# Reshaping a nanobody against photosystem I subunit IV

The target was photosystem I reaction center subunit IV from Prochlorococcus marinus: MAIARGDFVRIKRPESYWYNEIGKVASIDKTGIKYNCTVRFDKCNYAGISGTAEGATTNMFAESELEKA

The starting binder was a nanobody (VHH): EVQLLESGGGEVQPGGSLRLSCAASGFTFSINMMSWYRQAPGKQREWVSTIKSDGITRYAESVKGRFTISRDNAKNTLYLQMSSLRAEDTAVYYCAKDGLIPYGSGGAYREYFYWGQGTLVTVKP

Co-folded model of the target and the binder:
């Protein structure tokens, strides 16, 4: 498997809030879902994409949308 | 309820210009990343441009230098200024707001986009 838990990856989903940001792979889901990689970022999005004051620091991506950093 | 209403589409000759608008309501516009997408006949919807709440803009390579995204937070309005239009720019253009929805198990999320109804831009051959 080219992408593994703990890898640092760059986001290549062009429409993503996190496009070209680097995050760390926190988990890889193996049940067959399309967006199976959970990536964690240092920055918190407090209200923009999350719609809440807590913000969001993680999001799921497909392996094809990730580039090892 | 999120509402996005595009306008400004029409027919134009190659090399021409159009300005698209998107009236937004049902969310705090000023803090949201906003985007334009388009869907040409027989093709999948494709990303065109994005403007973040801090004003940072991004463009698909196919439109760089020809399209300008902008926003007016006081009017809750997103704009796309299109110039040097080509036949391949013919498409329905959609205003989009991003968000997060639950995905998979364990409390994870993915990005999800809310769409307007679209406005048709036709660039004559």
């Amino acid at each position: 498997m080219a992408i593994a838990r703990g890898d640092f990856v760059r986001i290549k989903r062009p429409e993503s809030y996190w496009y070209n940001e680097i995050g760390k792979v926190a988990s890889i889901d193996k049940t067959g879902i399309k967006y199976n990689c959970t990536v964690r970022f240092d920055k918190c999005n407090y209200a923009g994409i999350s719609g809440t004051a807590e913000g969001a620091t993680t999001n799921m991506f497909a392996e094809s949308e990730l580039e090892k950093a | 309820e999120v509402q996005l209403l595009e306008s400004g589409g029409g027919e134009v000759q190659p090399g021409g210009s159009l300005r698209l608008s998107c009236a937004a309501s049902g969310f705090t516009f000023s803090i949201n990343m906003m985007s334009w997408y388009r869907q040409a006949p027989g093709k999948q919807r494709e990303w065109v441009s994005t403007i973040k709440s801090d004003g940072i803009t991004r463009y698909a390579e196919s439109v760089k230098g020809r399209f300008t995204i902008s926003r007016d937070n006081a009017k809750n309005t997103l704009y796309l200024q299109m110039s040097s239009l080509r036949a391949e720019d013919t498409a329905v253009y959609y205003c989009a707001k991003d968000g997060l929805i639950p995905y998979g198990s364990g409390g994870a999320y993915r990005e999800y986009f809310y769409w307007g109804q679209g406005t048709l831009v036709t660039v004559k051959p």

Numbering runs sequentially along each chain and follows no antibody scheme. In the starting model, the target loop from R13 to Y19 met binder M33 in CDR1, K52 and R58 in CDR2, framework Y37 and W47, and E111 and F113 in CDR3. Other CDR3 residues covered the target's I33 to Y35, its I49 and S50, and the strand carrying M60.

Every structure and every effect on binding described here was computed rather than measured. Each candidate carried swaps chosen by a script and was compared with the incumbent, the best binder so far.

## 1. Position 110

The first swap was R to Y at position 110, where the arginine lay against target Y35. The candidate ranked worse and was dropped. It could not be placed reliably on the target, so no contacts explained the loss.

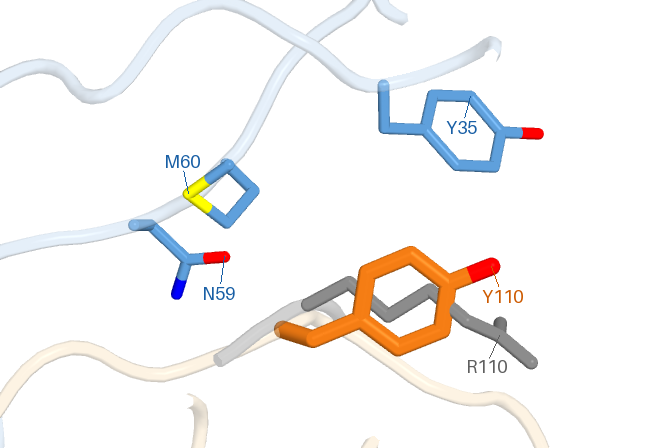
R to Y at position 110, with the old side chain in gray, the new one in orange and target Y35, N59 and M60 in blue. These views use one predicted model apiece and draw its polar contacts as dashes; some don't hold up in repeat predictions, and the text doesn't count them.

## 2. Positions 110 and 111

R to V at position 110, beside target Y35, came with E to D at position 111. The glutamate had made a salt bridge to target R13, hydrogen-bonded to S16 and the Y17 backbone, and touched W18. The pair underperformed in silico, with no trustworthy pose. Aspartate may have been too short for that network, though the valine could also have been responsible.

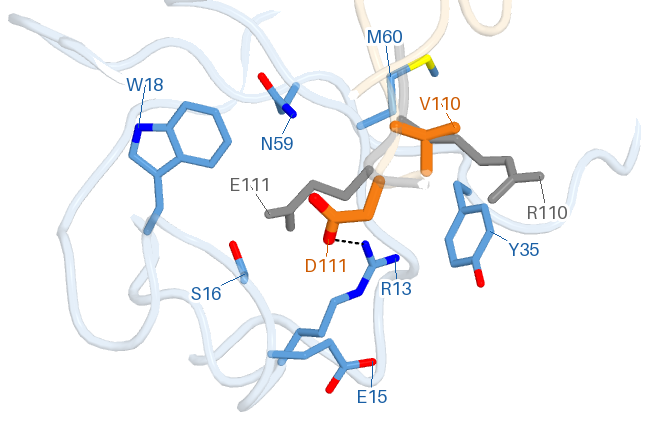
R to V at position 110 and E to D at position 111, near target R13, S16, W18 and Y35.

## 3. Positions 109 and 111

Y to S at position 109 changed a residue whose backbone paired with that of target M60, while E to H at position 111 replaced the partner of target R13. This candidate came out behind in the prediction. Its placement was uncertain, leaving the missing negative charge as just one plausible cause.

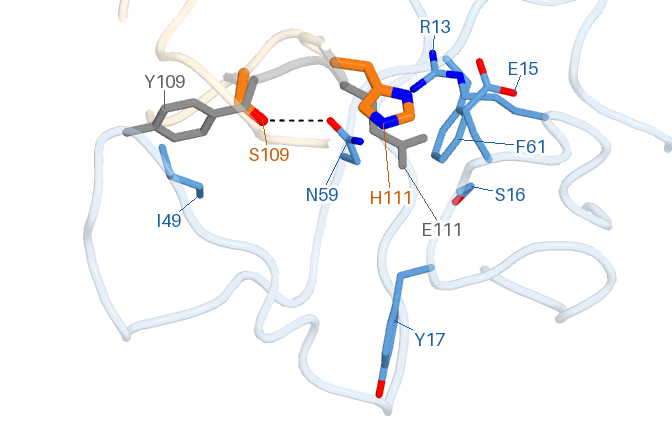
Y to S at position 109 and E to H at position 111, near target R13, S16 and N59.

## 4. Position 111

A lone swap, E to Q at position 111, neutralized the side chain facing target R13, S16 and W18. It was predicted to be harmless but no better, so the starting design remained the incumbent.

Glutamine hydrogen-bonded to target R13 and the E15 backbone, while binder I31 and N32 picked up target G48. The salt bridge therefore seemed dispensable, at least when a polar side chain of the same length took over.

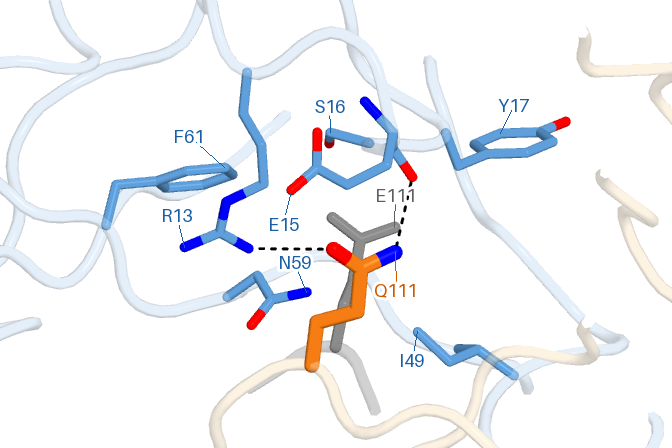
E to Q at position 111, with target R13, E15, S16 and Y17.

## 5. Positions 109, 110 and 111

This candidate combined Y to R at position 109, R to L at position 110 and E to M at position 111, rewriting the stretch that met target M60, Y35 and R13. It ranked worse and gave no dependable complex. Methionine is poorly suited to the glutamate's polar role, but its effect could not be separated from the others.

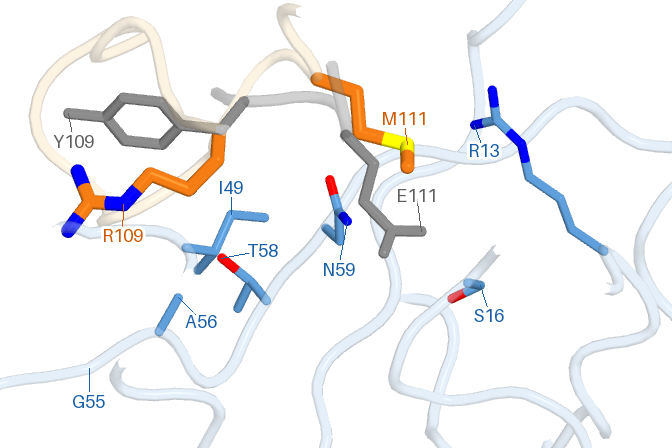
Y to R at position 109 and E to M at position 111, near target R13, S16 and N59.

## 6. Positions 98 and 113

D to N at position 98 was paired with F to N at position 113. The aspartate had rested on target I49, and the phenylalanine on target E15. The candidate came out ahead in the prediction and became the incumbent.

Binder N98 now lay against target Y46 and hydrogen-bonded to it, binder L100 reached target W18, and N113 had no persistent partner. Removing a charge beside a largely nonpolar patch may have helped, although neither swap was tested alone.

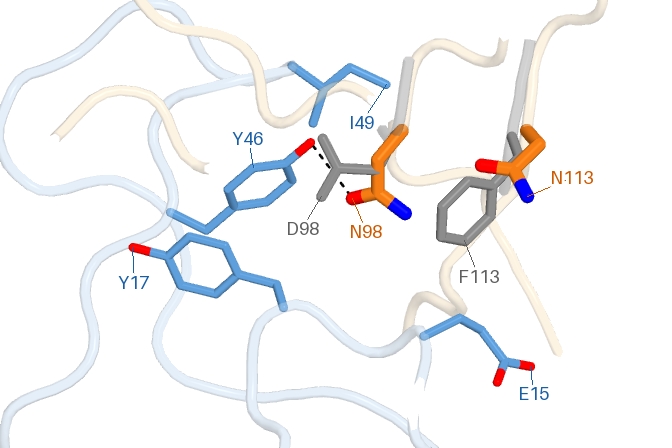
D to N at position 98 and F to N at position 113, with target E15, Y46 and I49.

## 7. Position 98

N to L at position 98 replaced the asparagine that had touched and hydrogen-bonded to target Y46. The leucine ranked slightly better and was carried forward. It still packed against Y46 and bonded to it through its backbone, while binder N32 gained a hydrogen bond to the same tyrosine. A side-chain amide was apparently not required here.

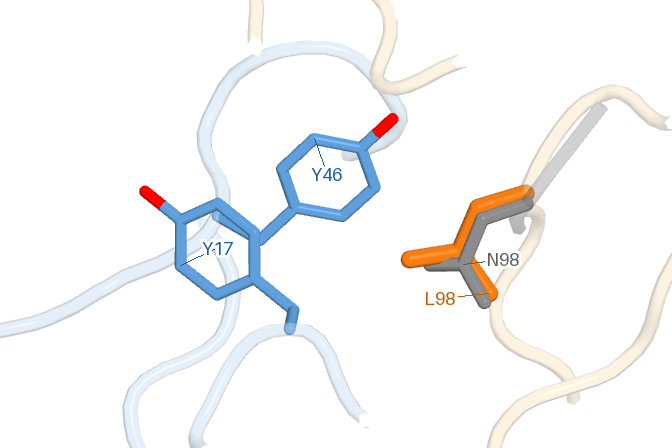
N to L at position 98, beside target Y17 and Y46.

## 8. Positions 32, 103 and 110

The swaps were N to M at position 32, Y to E at position 103 and R to Y at position 110. The asparagine had bonded to target Y46 and the arginine had touched target Y35. Binder Y103 had nestled among target I33, Y35 and M60, hydrogen-bonding to the backbone of K34 and Y35.

The candidate fell far behind in the prediction, without a reliable pose. Putting a carboxylate into the tyrosine's hydrophobic seat was a likely cost, though the swap at 110 had already been unfavorable alone.

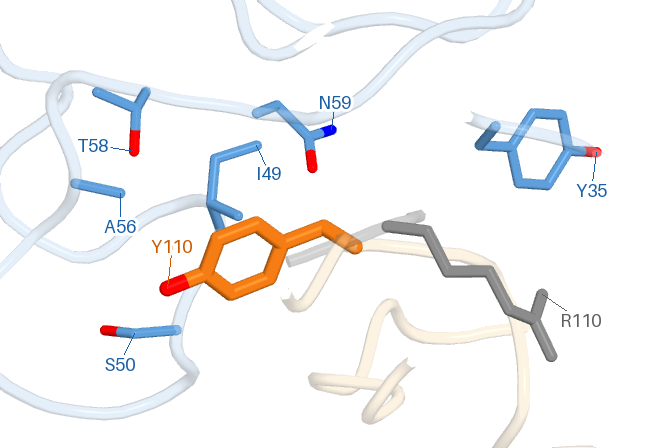
R to Y at position 110, with target Y35, T58 and N59.

## 9. Positions 57, 98 and 99

T to I at position 57 came with L to N at position 98 and G to A at position 99. The threonine had no regular partner, the leucine sat on target Y46, and the glycine grazed target I49. This combination outperformed the incumbent in silico and replaced it.

Binder N98 bonded to target Y46 through both side chain and backbone, and the A99 backbone joined in. Binder N32 and M33 let go of that tyrosine, L100 left target I49, and I57 stayed off the interface. Alanine may have steadied the loop, being less flexible than glycine, but the gain belonged to the whole set.

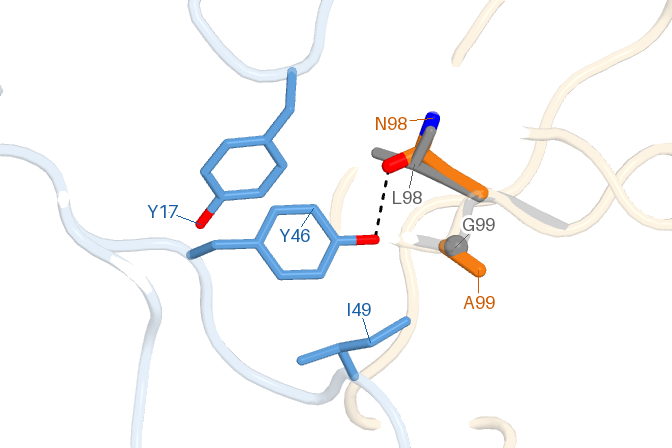
L to N at position 98 and G to A at position 99, with target Y17, Y46 and I49.

## 10. Positions 31, 99 and 104

Next came I to N at position 31, A to I at position 99 and G to M at position 104. Binder I31 and G104 had only brushed target A47 and I33, respectively, while the alanine backbone held target Y46. The candidate ranked far worse, and its pose was unresolved. The added bulk might have distorted CDR3, but no contacts could confirm that.

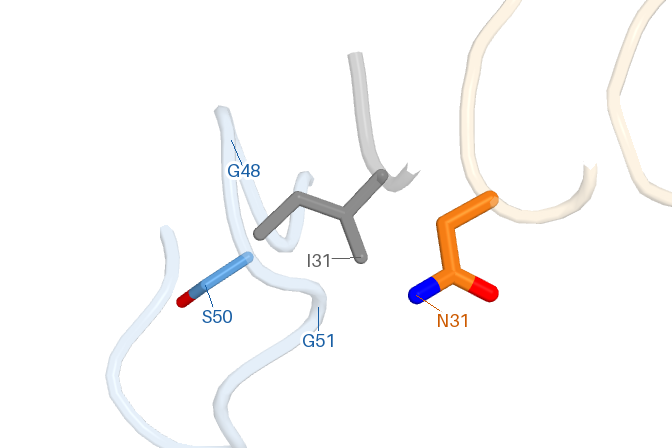
I to N at position 31, near target G48, S50 and G51.

## 11. Positions 57, 98 and 99

Two reversions, I to T at position 57 and A to G at position 99, accompanied N to H at position 98. The isoleucine had been off the interface, and the other two had bonded to target Y46. The set was predicted to be harmful.

Histidine kept the asparagine's kinds of contact, but glycine lost the backbone bond to Y46. That fitted a useful role for alanine without isolating it.

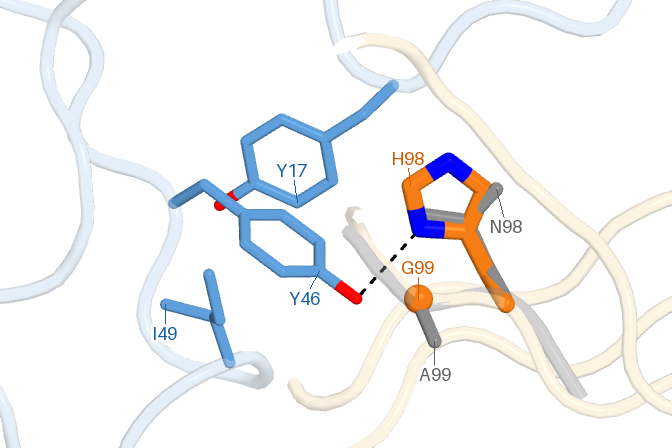
N to H at position 98 and A to G at position 99, beside target Y17, Y46 and I49.

## 12. Positions 52, 98 and 110

K to M at position 52 altered a lysine that lay on target Y17 and bonded to its backbone. With it came N to I at position 98 and R to Q at position 110, at the contacts with target Y46 and Y35. The candidate underperformed by a wide margin in silico.

Glutamine gained hydrogen bonds to target R13, N59 and the M60 backbone. However, methionine kept only the packing on target Y17, isoleucine settled on target I49, and binder A99 and L100 lost target Y46. The new bonds apparently could not offset those losses.

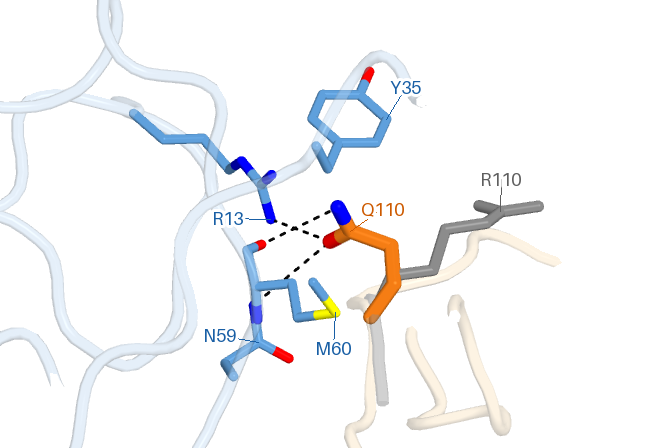
R to Q at position 110, with target R13, Y35, N59 and M60.

## 13. Position 106

G to S at position 106 changed a residue with no lasting target contact. The prediction was essentially level, and the incumbent stayed. Binder L100 regained target I49, but the serine found no partner, which probably explained why it mattered so little.

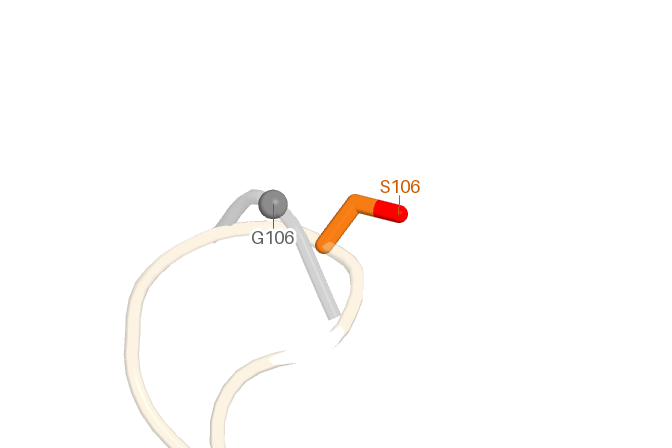
G to S at position 106, with no target residue near enough to draw.

## 14. Positions 98, 99 and 108

N to H at position 98 and A to G at position 99, both at target Y46, were now joined by A to P at position 108, where alanine touched target M60. The candidate ranked far worse and had no credible placement. Proline may have disturbed the neighboring backbone pairing of binder Y109 with target M60, although it was never tried alone.

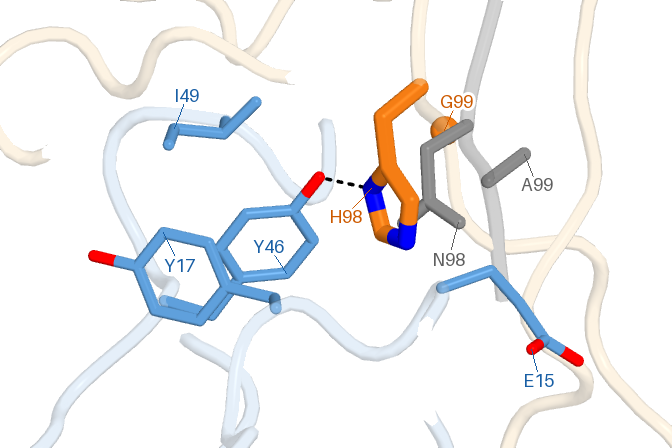
N to H at position 98 and A to G at position 99, with target E15, Y17, Y46 and I49.

## 15. Positions 52 and 110

K to V at position 52 and R to L at position 110 replaced the basic side chains lying on target Y17 and Y35. The pair came out behind in the prediction.

Both new residues still met their tyrosines, but the bond to the Y17 backbone vanished and binder N98 lost target Y46. Like methionine earlier, valine had no side-chain donor, suggesting that packing alone was insufficient at 52.

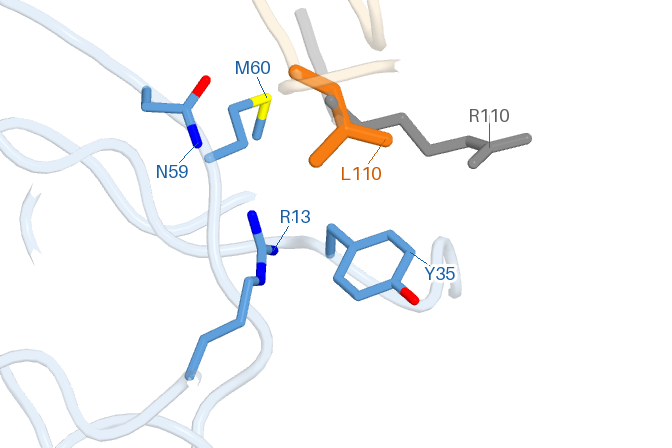
R to L at position 110, near target R13, Y35, N59 and M60.

## 16. Positions 97, 98 and 105

This candidate carried K to M at position 97, N to W at position 98 and S to R at position 105. The lysine had no stable contact, the asparagine held target Y46, and the serine skimmed target D29. It ranked worse than the incumbent.

Tryptophan spread over target Y17, W18 and Y46, methionine reached target I49, and arginine still hardly met D29. Yet binder positions 98 and 99 lost their hydrogen bonds to Y46. Although binder N32 regained one, the extra packing seemed a poor exchange.

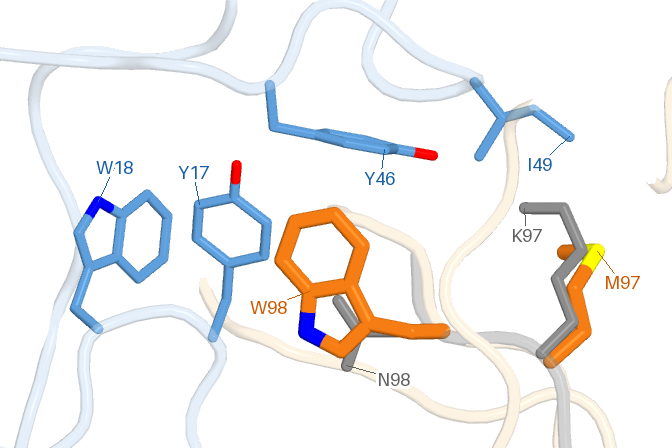
K to M at position 97 and N to W at position 98, with target Y17, W18, Y46 and I49.

## 17. Positions 58, 103 and 104

R to I at position 58 was combined with Y to W at position 103 and G to I at position 104. The arginine had bonded to the target's P14 backbone and leaned on its Y19. The tyrosine had sat among target I33, Y35 and M60, with the glycine just reaching I33.

The swaps were predicted to be very harmful, and no convincing pose emerged. Lost hydrogen bonds and crowding near target I33 were both possible causes.

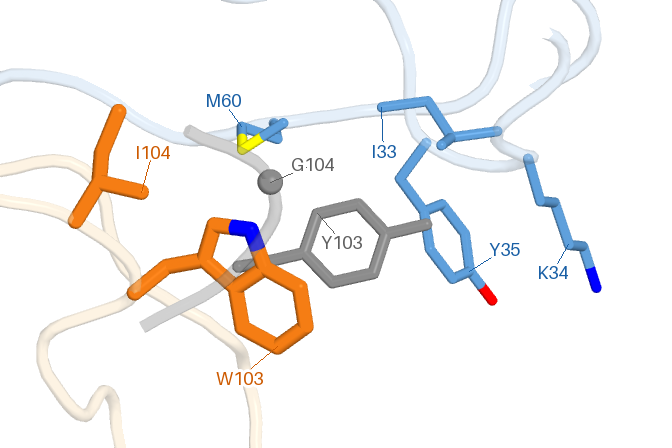
Y to W at position 103 and G to I at position 104, beside target I33, K34, Y35 and M60.

## The best design and what the target wants

Candidate 9 was the best overall: EVQLLESGGGEVQPGGSLRLSCAASGFTFSINMMSWYRQAPGKQREWVSTIKSDGIIRYAESVKGRFTISRDNAKNTLYLQMSSLRAEDTAVYYCAKNALIPYGSGGAYREYNYWGQGTLVTVKP

It differed from the start by T to I at position 57, D to N at position 98, G to A at position 99 and F to N at position 113. It ranked far better than the starting nanobody, though confidence in its modelled interface was only moderate.

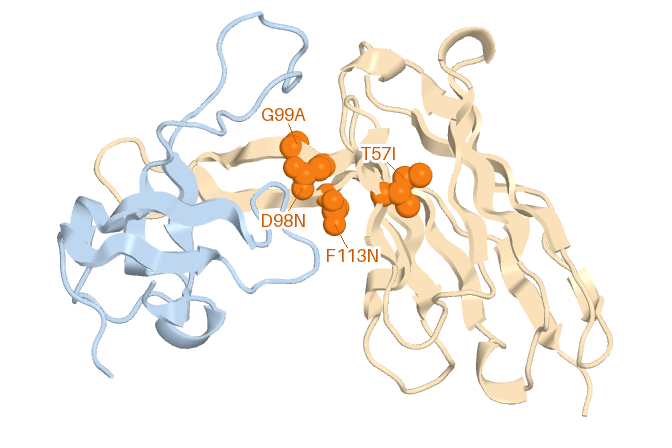
The final complex, with the target in pale blue, the binder in pale orange and the side chains that differ from the start as orange spheres.

The predictions favored a binder that engaged target Y46 through the CDR3 backbone, with a neutral, medium-sized residue at 98, asparagine or leucine, and alanine at 99. Along the target's R13 to Y19 loop, they favored long, hydrogen-bonding side chains: binder K52, R58, and glutamate or glutamine at 111, with packing from M33 and W47. Around target Y35 and M60, they favored keeping the binder's aromatic Y103, small A108, long, basic R110 and the backbone pairing of Y109.

The predictions argued against tyrosine at 110, nonpolar replacements at 52 or 58, bulk at 99 or 104, proline at 108 and replacing Y103, although all but the first of these warnings came from combined swaps. Extra contacts elsewhere did not rescue candidates that gave up the hydrogen bonds from binder 98 or 99 to target Y46.